# Mutations at the interface between a nanobody and a bacterial PIN domain-containing protein

The starting design is a nanobody (VHH) that sits against a helix and a strand of a bacterial PIN domain-containing protein. All structures and binding effects here are computed predictions, and experiments might show something different.

Target: MNGIADTGFLVAFAARRDRFFPWAHALAERVEEPLLTCEPVLAEAAFHLRNSALVLRMLETGLVRVAFAIESHQSRLTALAKRYADQAPDLADLCLIRLSELHPKLPVITVDGDFRVYRRNGREAIPVIMPPGR

Starting design: QVQLQESGGGSVQAGGSLRLSCVASGSILSILFMDWYRQAPGKQRELVAGIWDSGRTVYGDFVKGRFTISRDNAKNTVYLQMDSLKPEDTAVYYCAALILVSENIFRLYWGHGTQVTVSS

Backbone model:
């Protein structure tokens, strides 16, 4: 399979004591190509892990690749920010919604249930992969 | 609620065979893939075999053609035929499945595991 990686997946993959570490590694074993992501997600993951070198290794080893340029999607991102203002979405969240629009067959891999409130292309539910109990 | 239940584990002499089964039950719309993992004491969990809903398969390098994964989509069941068993195959074997549980939500589920013991 292939997919779009959210911050929570990357943190779970890298942190052996994370409760979702086994889940993240099981999914990584089934991924056939680098997971798509964006630079805001990489920055968030580096912050949470306190380890920028580890996130850069994820790029080097091909766990993820950056497949998004914010400047190319600025008007759509602005519209999404207005639509979801009440949820106060992070820049990473907005980028991932747009990335899902660009890759409609790819699920977003996330630990955060809040991502389920977002829609793409107006009203379309975003396919997500979540750990059990979320 | 989704549950995975493994069966067919047990003890066997080296060179012997076992067949594991895993049944997924509950609120299931579809199953994208079903996998077998194993974990020996003090070792990391490792993928043994996986099978997509299309029937496409993947095997861990250590399998070397000794194991065969198969799937019955009508019964939401995956099987692992294990032949030419070695003492190194001794582990708890876990079923896992990526399941569509609502229109847009996939979840990865795990079974409780079944012990496989291969004696010399």
């Amino acid at each position: 399979m292939n997919g779009i990686a959210d911050t929570g997946f990357l943190v779970a993959f890298a942190a052996r004591r994370d409760r979702f570490f086994p889940w993240a590694h099981a999914l990584a074993e089934r991924v056939e190509e680098p997971l798509l992501t964006c630079e805001p997600v990489l920055a968030e993951a580096a912050f949470h892990l306190r380890n920028s070198a580890l996130v850069l290794r994820m790029l080097e080893t091909g766990l993820v690749r950056v497949a998004f340029a914010i400047e190319s999607h600025q008007s759509r991102l602005t519209a999404l920010a207005k639509r979801y203002a009440d949820q106060a979405p992070d820049l990473a969240d907005l980028c991932l919604i747009r990335l899902s629009e660009l890759h409609p067959k790819l699920p977003v891999i996330t630990v955060d249930g809040d991502f389920r409130v977002y829609r793409r292309n107006g009203r379309e539910a975003i396919p997500v992969i979540m750990p059990p109990g979320r | 609620q989704v549950q995975l239940q493994e069966s067919g584990g047990g003890s066997v002499q080296a060179g012997g065979s076992l067949r594991l089964s895993c049944v997924a039950s509950g609120s299931i719309l579809s199953i994208l893939f079903m996998d077998w993992y194993r974990q020996a004491p003090g070792k990391q969990r490792e993928l043994v075999a996986g099978i997509w809903d299309s029937g496409r398969t993947v095997y861990g390098d250590f399998v070397k053609g000794r194991f065969t994964i198969s799937r019955d989509n009508a019964k939401n069941t995956v099987y692992l035929q294990m032949d030419s068993l070695k003492p190194e195959d001794t582990a708890v074997y876990y079923c896992a499945a990526l399941i569509l549980v609502s229109e847009n939500i996939f979840r990865l589920y795990w079974g409780h595991g079944t012990q496989v013991t291969v004696s010399s």

Numbering is sequential along each chain, not by an antibody scheme. At the helix, binder Phe33, Asp35 and Trp52 surround target Arg30, while binder Tyr37 and Trp110 rest on target Ala26, and binder Leu108 meets target Trp23. At the strand, the binder's CDR3 loop pairs its backbone with target Val128 and Met130. Each mutant is made from the incumbent, the best design so far.

1. F106V replaces a CDR3 phenylalanine that lies against target Val128 and Ile129 and shares backbone hydrogen bonds with Val128 and Met130. The mutation is expected to weaken the complex greatly, and the starting design stays. No reliable bound arrangement emerges. Valine, short and branched beside the backbone, may cover Ile129 poorly.

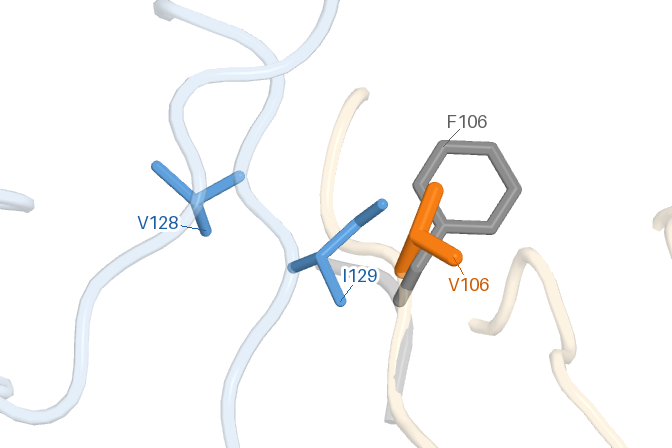
F106V, with the old side chain in gray, the new one in orange, and target Val128 and Ile129 in blue. Here and below, any dashes link polar atoms that lie close in one sampled model; some don't hold up in repeat predictions, and the text doesn't count them.

2. M34A shortens a CDR1 residue that has no persistent target contact. Following this mutation, the binder is predicted to bind about as tightly as the incumbent, and Met34 is retained. Alanine also stays out of the interface, which probably explains the indifference.

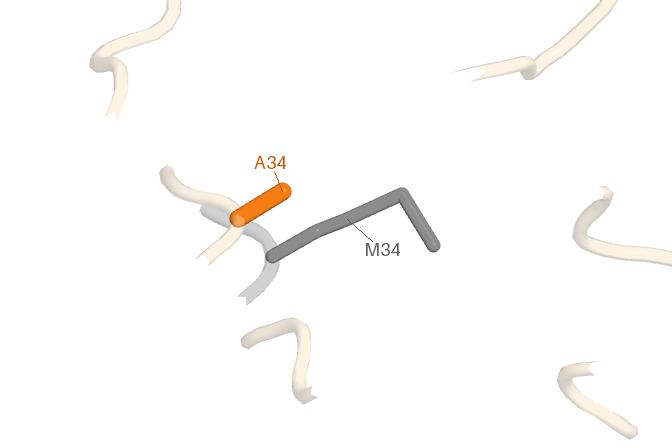
M34A, with no target residue near enough to draw.

3. R107D reverses the charge of a CDR3 arginine that sits near the likewise positive target Arg116 and hydrogen-bonds to the backbone of target Arg134. In this binder, the mutation sharply reduces predicted binding and is discarded. The mutant cannot be placed with confidence. Relieving the repulsion is apparently insufficient, perhaps because aspartate suits the neighboring nonpolar residues poorly.

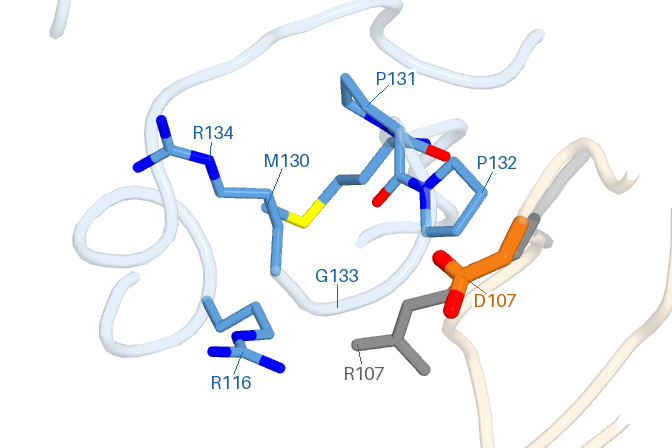
R107D beside target Arg116 and the stretch from Met130 to Arg134.

4. N104M replaces a CDR3 asparagine that touches target Ala125, hydrogen-bonds to the Ile126 backbone and pairs its own backbone with Val128. The mutation is expected to strengthen the complex, and this mutant becomes the incumbent. Met104 trades the Ile126 bond for contact with target Pro127 and keeps the rest. Binder Arg107 loses its bond to target Arg134 but meets Met130, and binder Tyr109 reaches target Pro132. The added nonpolar contact plausibly outweighs the lost bonds.

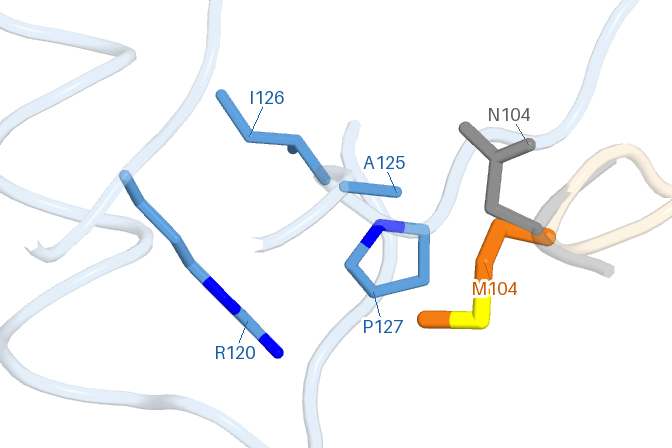
N104M with target Arg120, Ala125, Ile126 and Pro127.

5. R107P removes the binder arginine, which remains near target Arg116 and now contacts Met130 and hydrogen-bonds to the Pro131 backbone. Following this mutation, the binder is predicted to bind far less tightly, so Arg107 stays. No dependable complex is obtained. Proline restricts the backbone and may distort the segment that pairs with the target strand.

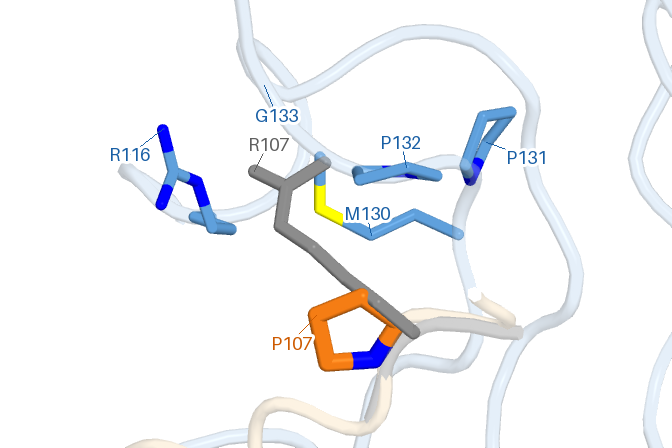
R107P with target Arg116, Met130, Pro131 and Pro132.

6. M104Y puts an aromatic ring in place of the methionine that rests on target Ala125 and Pro127 and pairs with the Val128 backbone. In this binder, the mutation greatly reduces modelled binding and is dropped. The new contacts are uncertain, but a rigid ring may not fit where flexible methionine does.

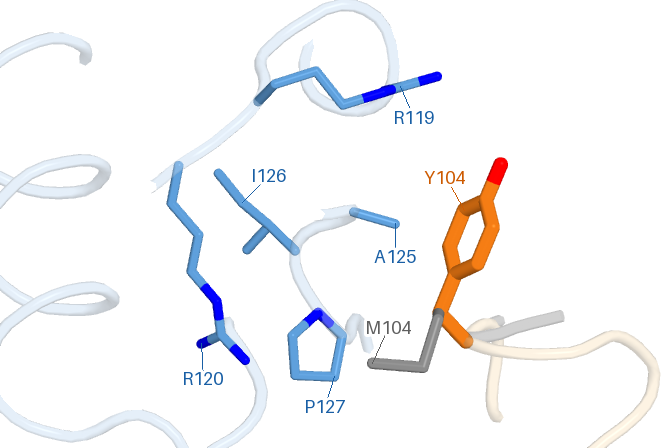
M104Y with target Arg119, Arg120 and Ala125 to Pro127.

7. M104N/I105V/F106L restores the binder's asparagine and trims its two neighbors. Beforehand, Met104 touches target Ala125 and Pro127, Ile105 touches target Arg116 and Val128, and Phe106 touches target Ile129. The combination is expected to strengthen the complex and is carried forward. The Pro127 and Arg116 contacts disappear, while the others and the backbone pairing persist. These contacts do not explain the gain, and no single mutation can be credited.

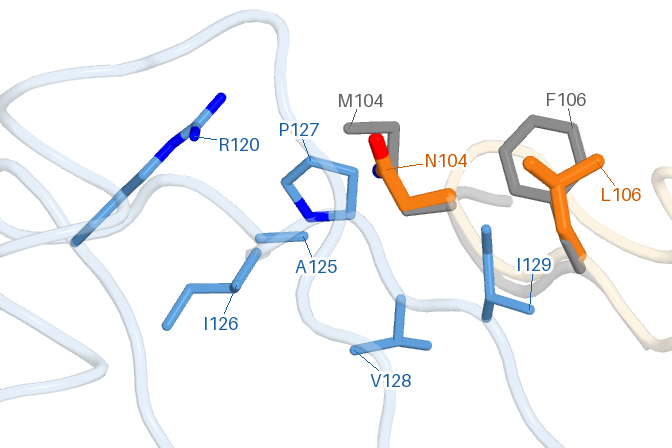
M104N and F106L with target Arg120 and Ala125 to Ile129.

8. D35Y replaces the CDR1 aspartate that lies against target Arg30 and forms a salt bridge with it. Following this mutation, predicted binding is far weaker, and Asp35 is kept. The mutant has no well-defined position on the target. Tyrosine cannot supply the negative charge, and its bulk may also crowd the helix.

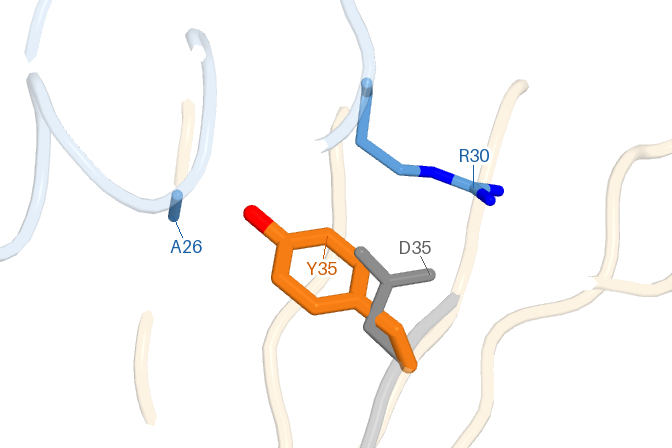
D35Y laid onto the incumbent's pose, with target Ala26 and Arg30.

9. F33L/N104L alters both regions: binder Phe33 leans on target Arg30, while binder Asn104 touches target Ala125 and pairs with Val128. In this binder, the pair strongly reduces computed binding, and neither mutation is kept. No trustworthy contacts can be assigned. Losing an aromatic face against arginine could be costly, but either leucine might be responsible.

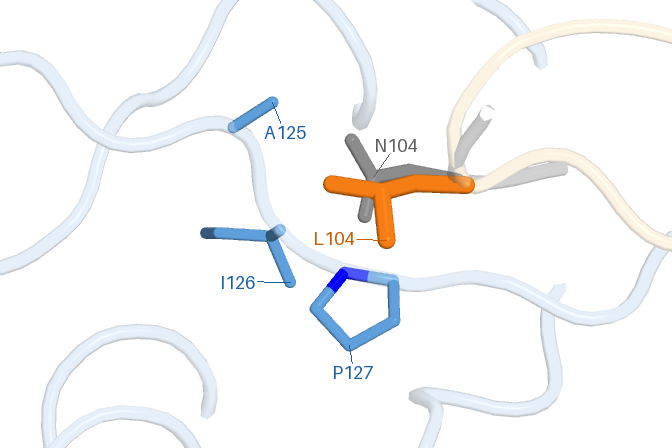
N104L with target Ala125, Ile126 and Pro127.

10. R107V substitutes a small nonpolar residue for the arginine, which sits near target Arg116, contacts Met130 and Pro131, and hydrogen-bonds to the Pro131 backbone. The mutation is expected to strengthen the complex greatly, giving a new incumbent. Val107 nestles against target Pro131 and Pro132, and binder Asn104 gains contact with target Pro127. Valine probably succeeds by removing the repulsion while, unlike aspartate or proline, also favoring a strand-like backbone.

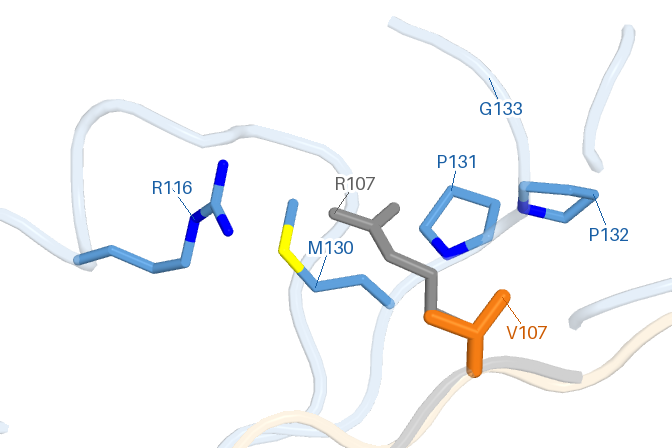
R107V with target Arg116 and Met130 to Gly133.

11. D35Y/G50L/I51A changes the salt-bridge partner of target Arg30 and two CDR2 residues that only graze that arginine. Following these mutations, the binder is predicted to bind much less tightly, and the incumbent stands. No convincing bound structure results. D35Y was already damaging alone, so little can be inferred about the other two.

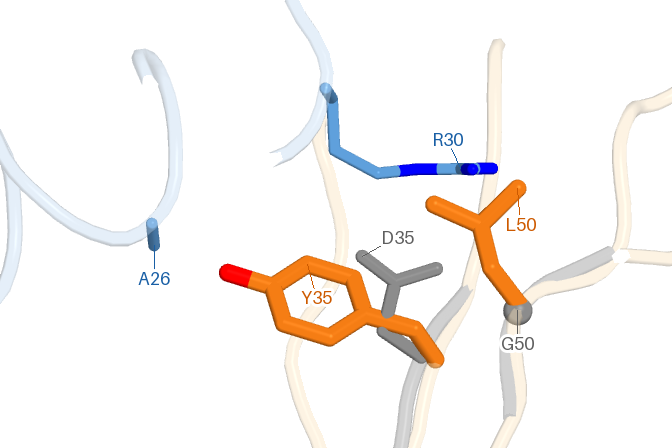
D35Y and G50L laid onto the incumbent's pose, with target Ala26 and Arg30.

12. F33K/N104W replaces the phenylalanine against target Arg30 and the asparagine against target Ala125 and Pro127. In this binder, the pair severely reduces predicted binding and is set aside. The interface is left unresolved. Lysine may repel Arg30, and tryptophan may be too bulky, as tyrosine seemed to be there, but the effects cannot be separated.

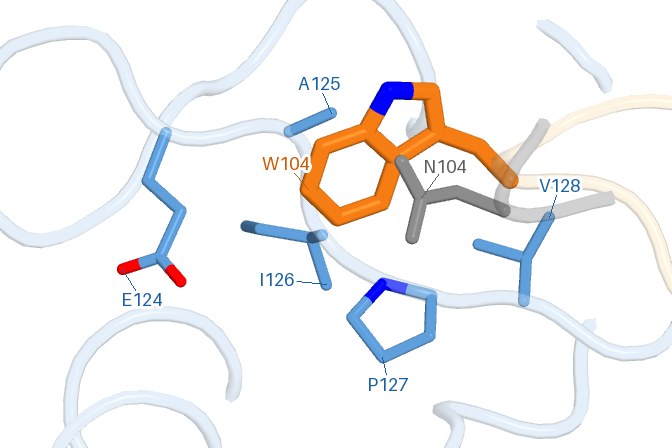
N104W laid onto the incumbent's pose, with target Glu124 to Val128.

13. V105W enlarges a CDR3 valine that contacts target Val128. The mutation is expected to weaken the complex greatly, so Val105 remains. The mutant's placement is unreliable. Since both isoleucine and valine fit, this position likely needs a compact side chain that lets the two backbones approach.

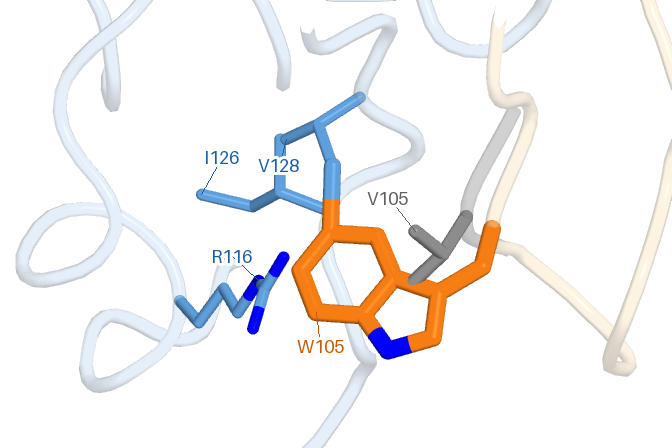
V105W with target Arg116, Ile126 and Val128.

14. W52D/V58I changes CDR2, where Trp52 lies on target Met1 and Arg30 and Val58 only brushes that arginine. Following these mutations, the binder is predicted to bind more tightly, and both enter the incumbent. Ile58 now presses on target Arg30, whereas Asp52 scarcely reaches it. Binder Asp35 loses its close packing there but keeps the salt bridge. Better coverage by isoleucine, extra negative charge near the arginine, or both may account for the gain.

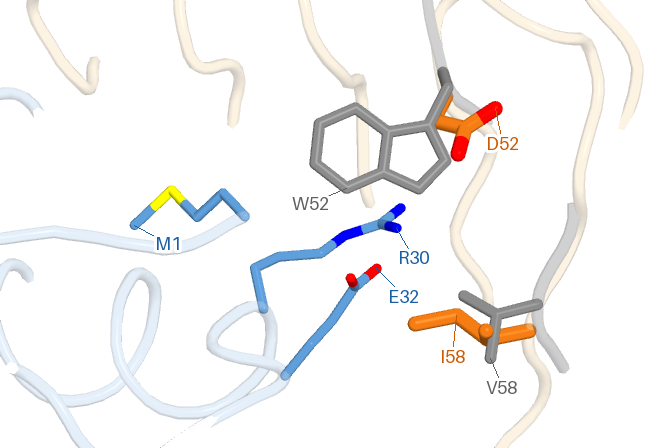
W52D/V58I with target Met1, Arg30 and Glu32.

15. G50D/I51W/V105D alters two binder residues at the fringe of target Arg30 and the valine on target Val128. In this binder, the combination sharply reduces modelled binding and is rejected. No credible arrangement is found. Aspartate may be a poor partner for nonpolar Val128, and the larger CDR2 residues may disturb the nanobody's fold, but neither cause is isolated.

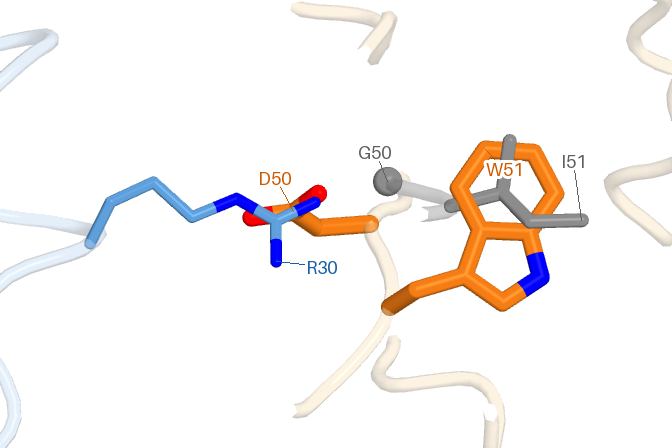
G50D and I51W laid onto the incumbent's pose, with target Arg30.

16. L98A/L106A/Y109N shrinks two binder leucines that contact target Ile129 and a tyrosine that contacts target Pro132. These mutations are expected to weaken the complex greatly and are not retained. Ala98 loses steady contact, although Ala106 keeps its backbone bonds and Ile129 contact, and Asn109 still meets Pro132. Binder Val107 leaves target Pro131, and binder Asn104 exchanges contact with target Pro127 for a hydrogen bond to the Ile126 backbone. Backbone pairing seems insufficient without substantial nonpolar packing around it.

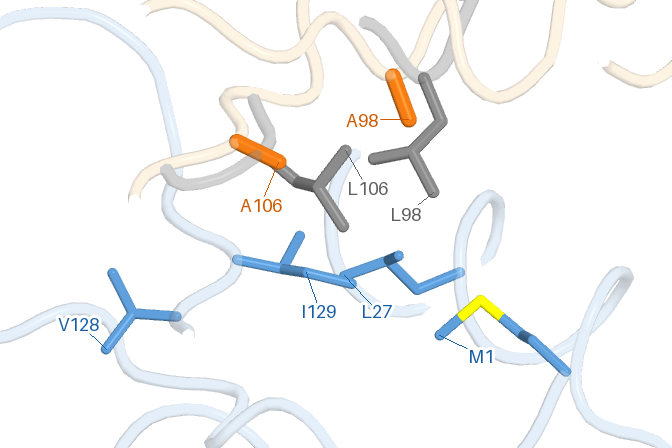
L98A and L106A with target Met1, Leu27, Val128 and Ile129.

17. D52Y puts an aromatic residue in place of the aspartate at the edge of target Arg30. Following this mutation, the binder is predicted to bind less tightly, and Asp52 stays. Tyr52 contacts target Arg30 and hydrogen-bonds to Glu32, and binder Asp35 regains its packing on the arginine. These added contacts do not explain the decline, which may instead reflect the lost negative charge.

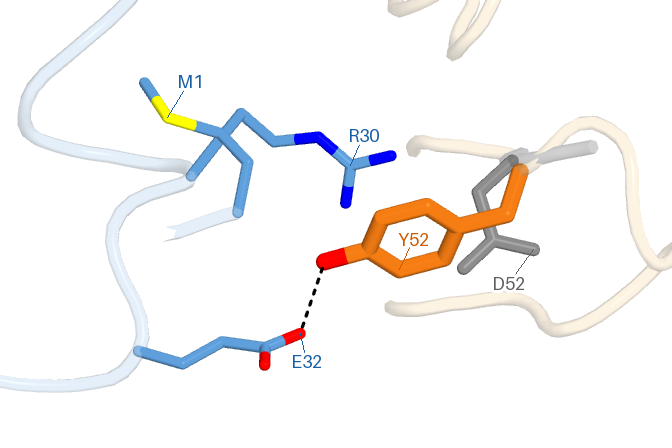
D52Y with target Met1, Arg30 and Glu32.

The best design overall is mutant 14, which differs from the start by W52D/V58I/I105V/F106L/R107V. Its predicted binding is far stronger than the starting design's, and its interface is modelled with confidence.

Final design: QVQLQESGGGSVQAGGSLRLSCVASGSILSILFMDWYRQAPGKQRELVAGIDDSGRTIYGDFVKGRFTISRDNAKNTVYLQMDSLKPEDTAVYYCAALILVSENVLVLYWGHGTQVTVSS

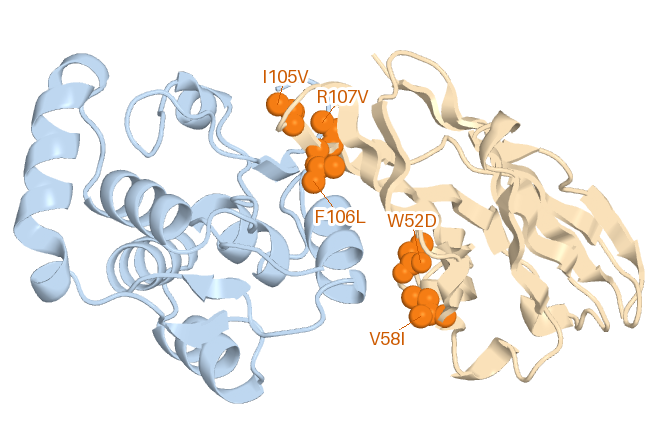
The final complex, with the target in pale blue, the binder in pale orange and side chains that differ from the start as orange spheres.

The predictions favor a binder whose CDR3 pairs its backbone with target Val128 and Met130, supported by moderately sized nonpolar side chains. Leucines at binder positions 98 and 106 cover target Ile129, valine at 105 meets target Val128, and valine at 107, the largest isolated gain, meets target Pro131 and Pro132. Binder position 104 accepts asparagine or methionine. The predictions disfavor large rings at 104 or 105, valine at 106, aspartate or proline at 107, and shrinking 98, 106 and 109 together.

At the helix, they favor keeping the salt bridge from binder Asp35 to target Arg30, with binder Phe33 and Ile58 alongside and aspartate nearby at 52. Tyrosine in place of either aspartate lowers predicted binding. Binder Tyr37, Leu108 and Trp110 also cover the helix, and binder Arg56 forms a salt bridge with target Glu32, although no mutant tests their importance.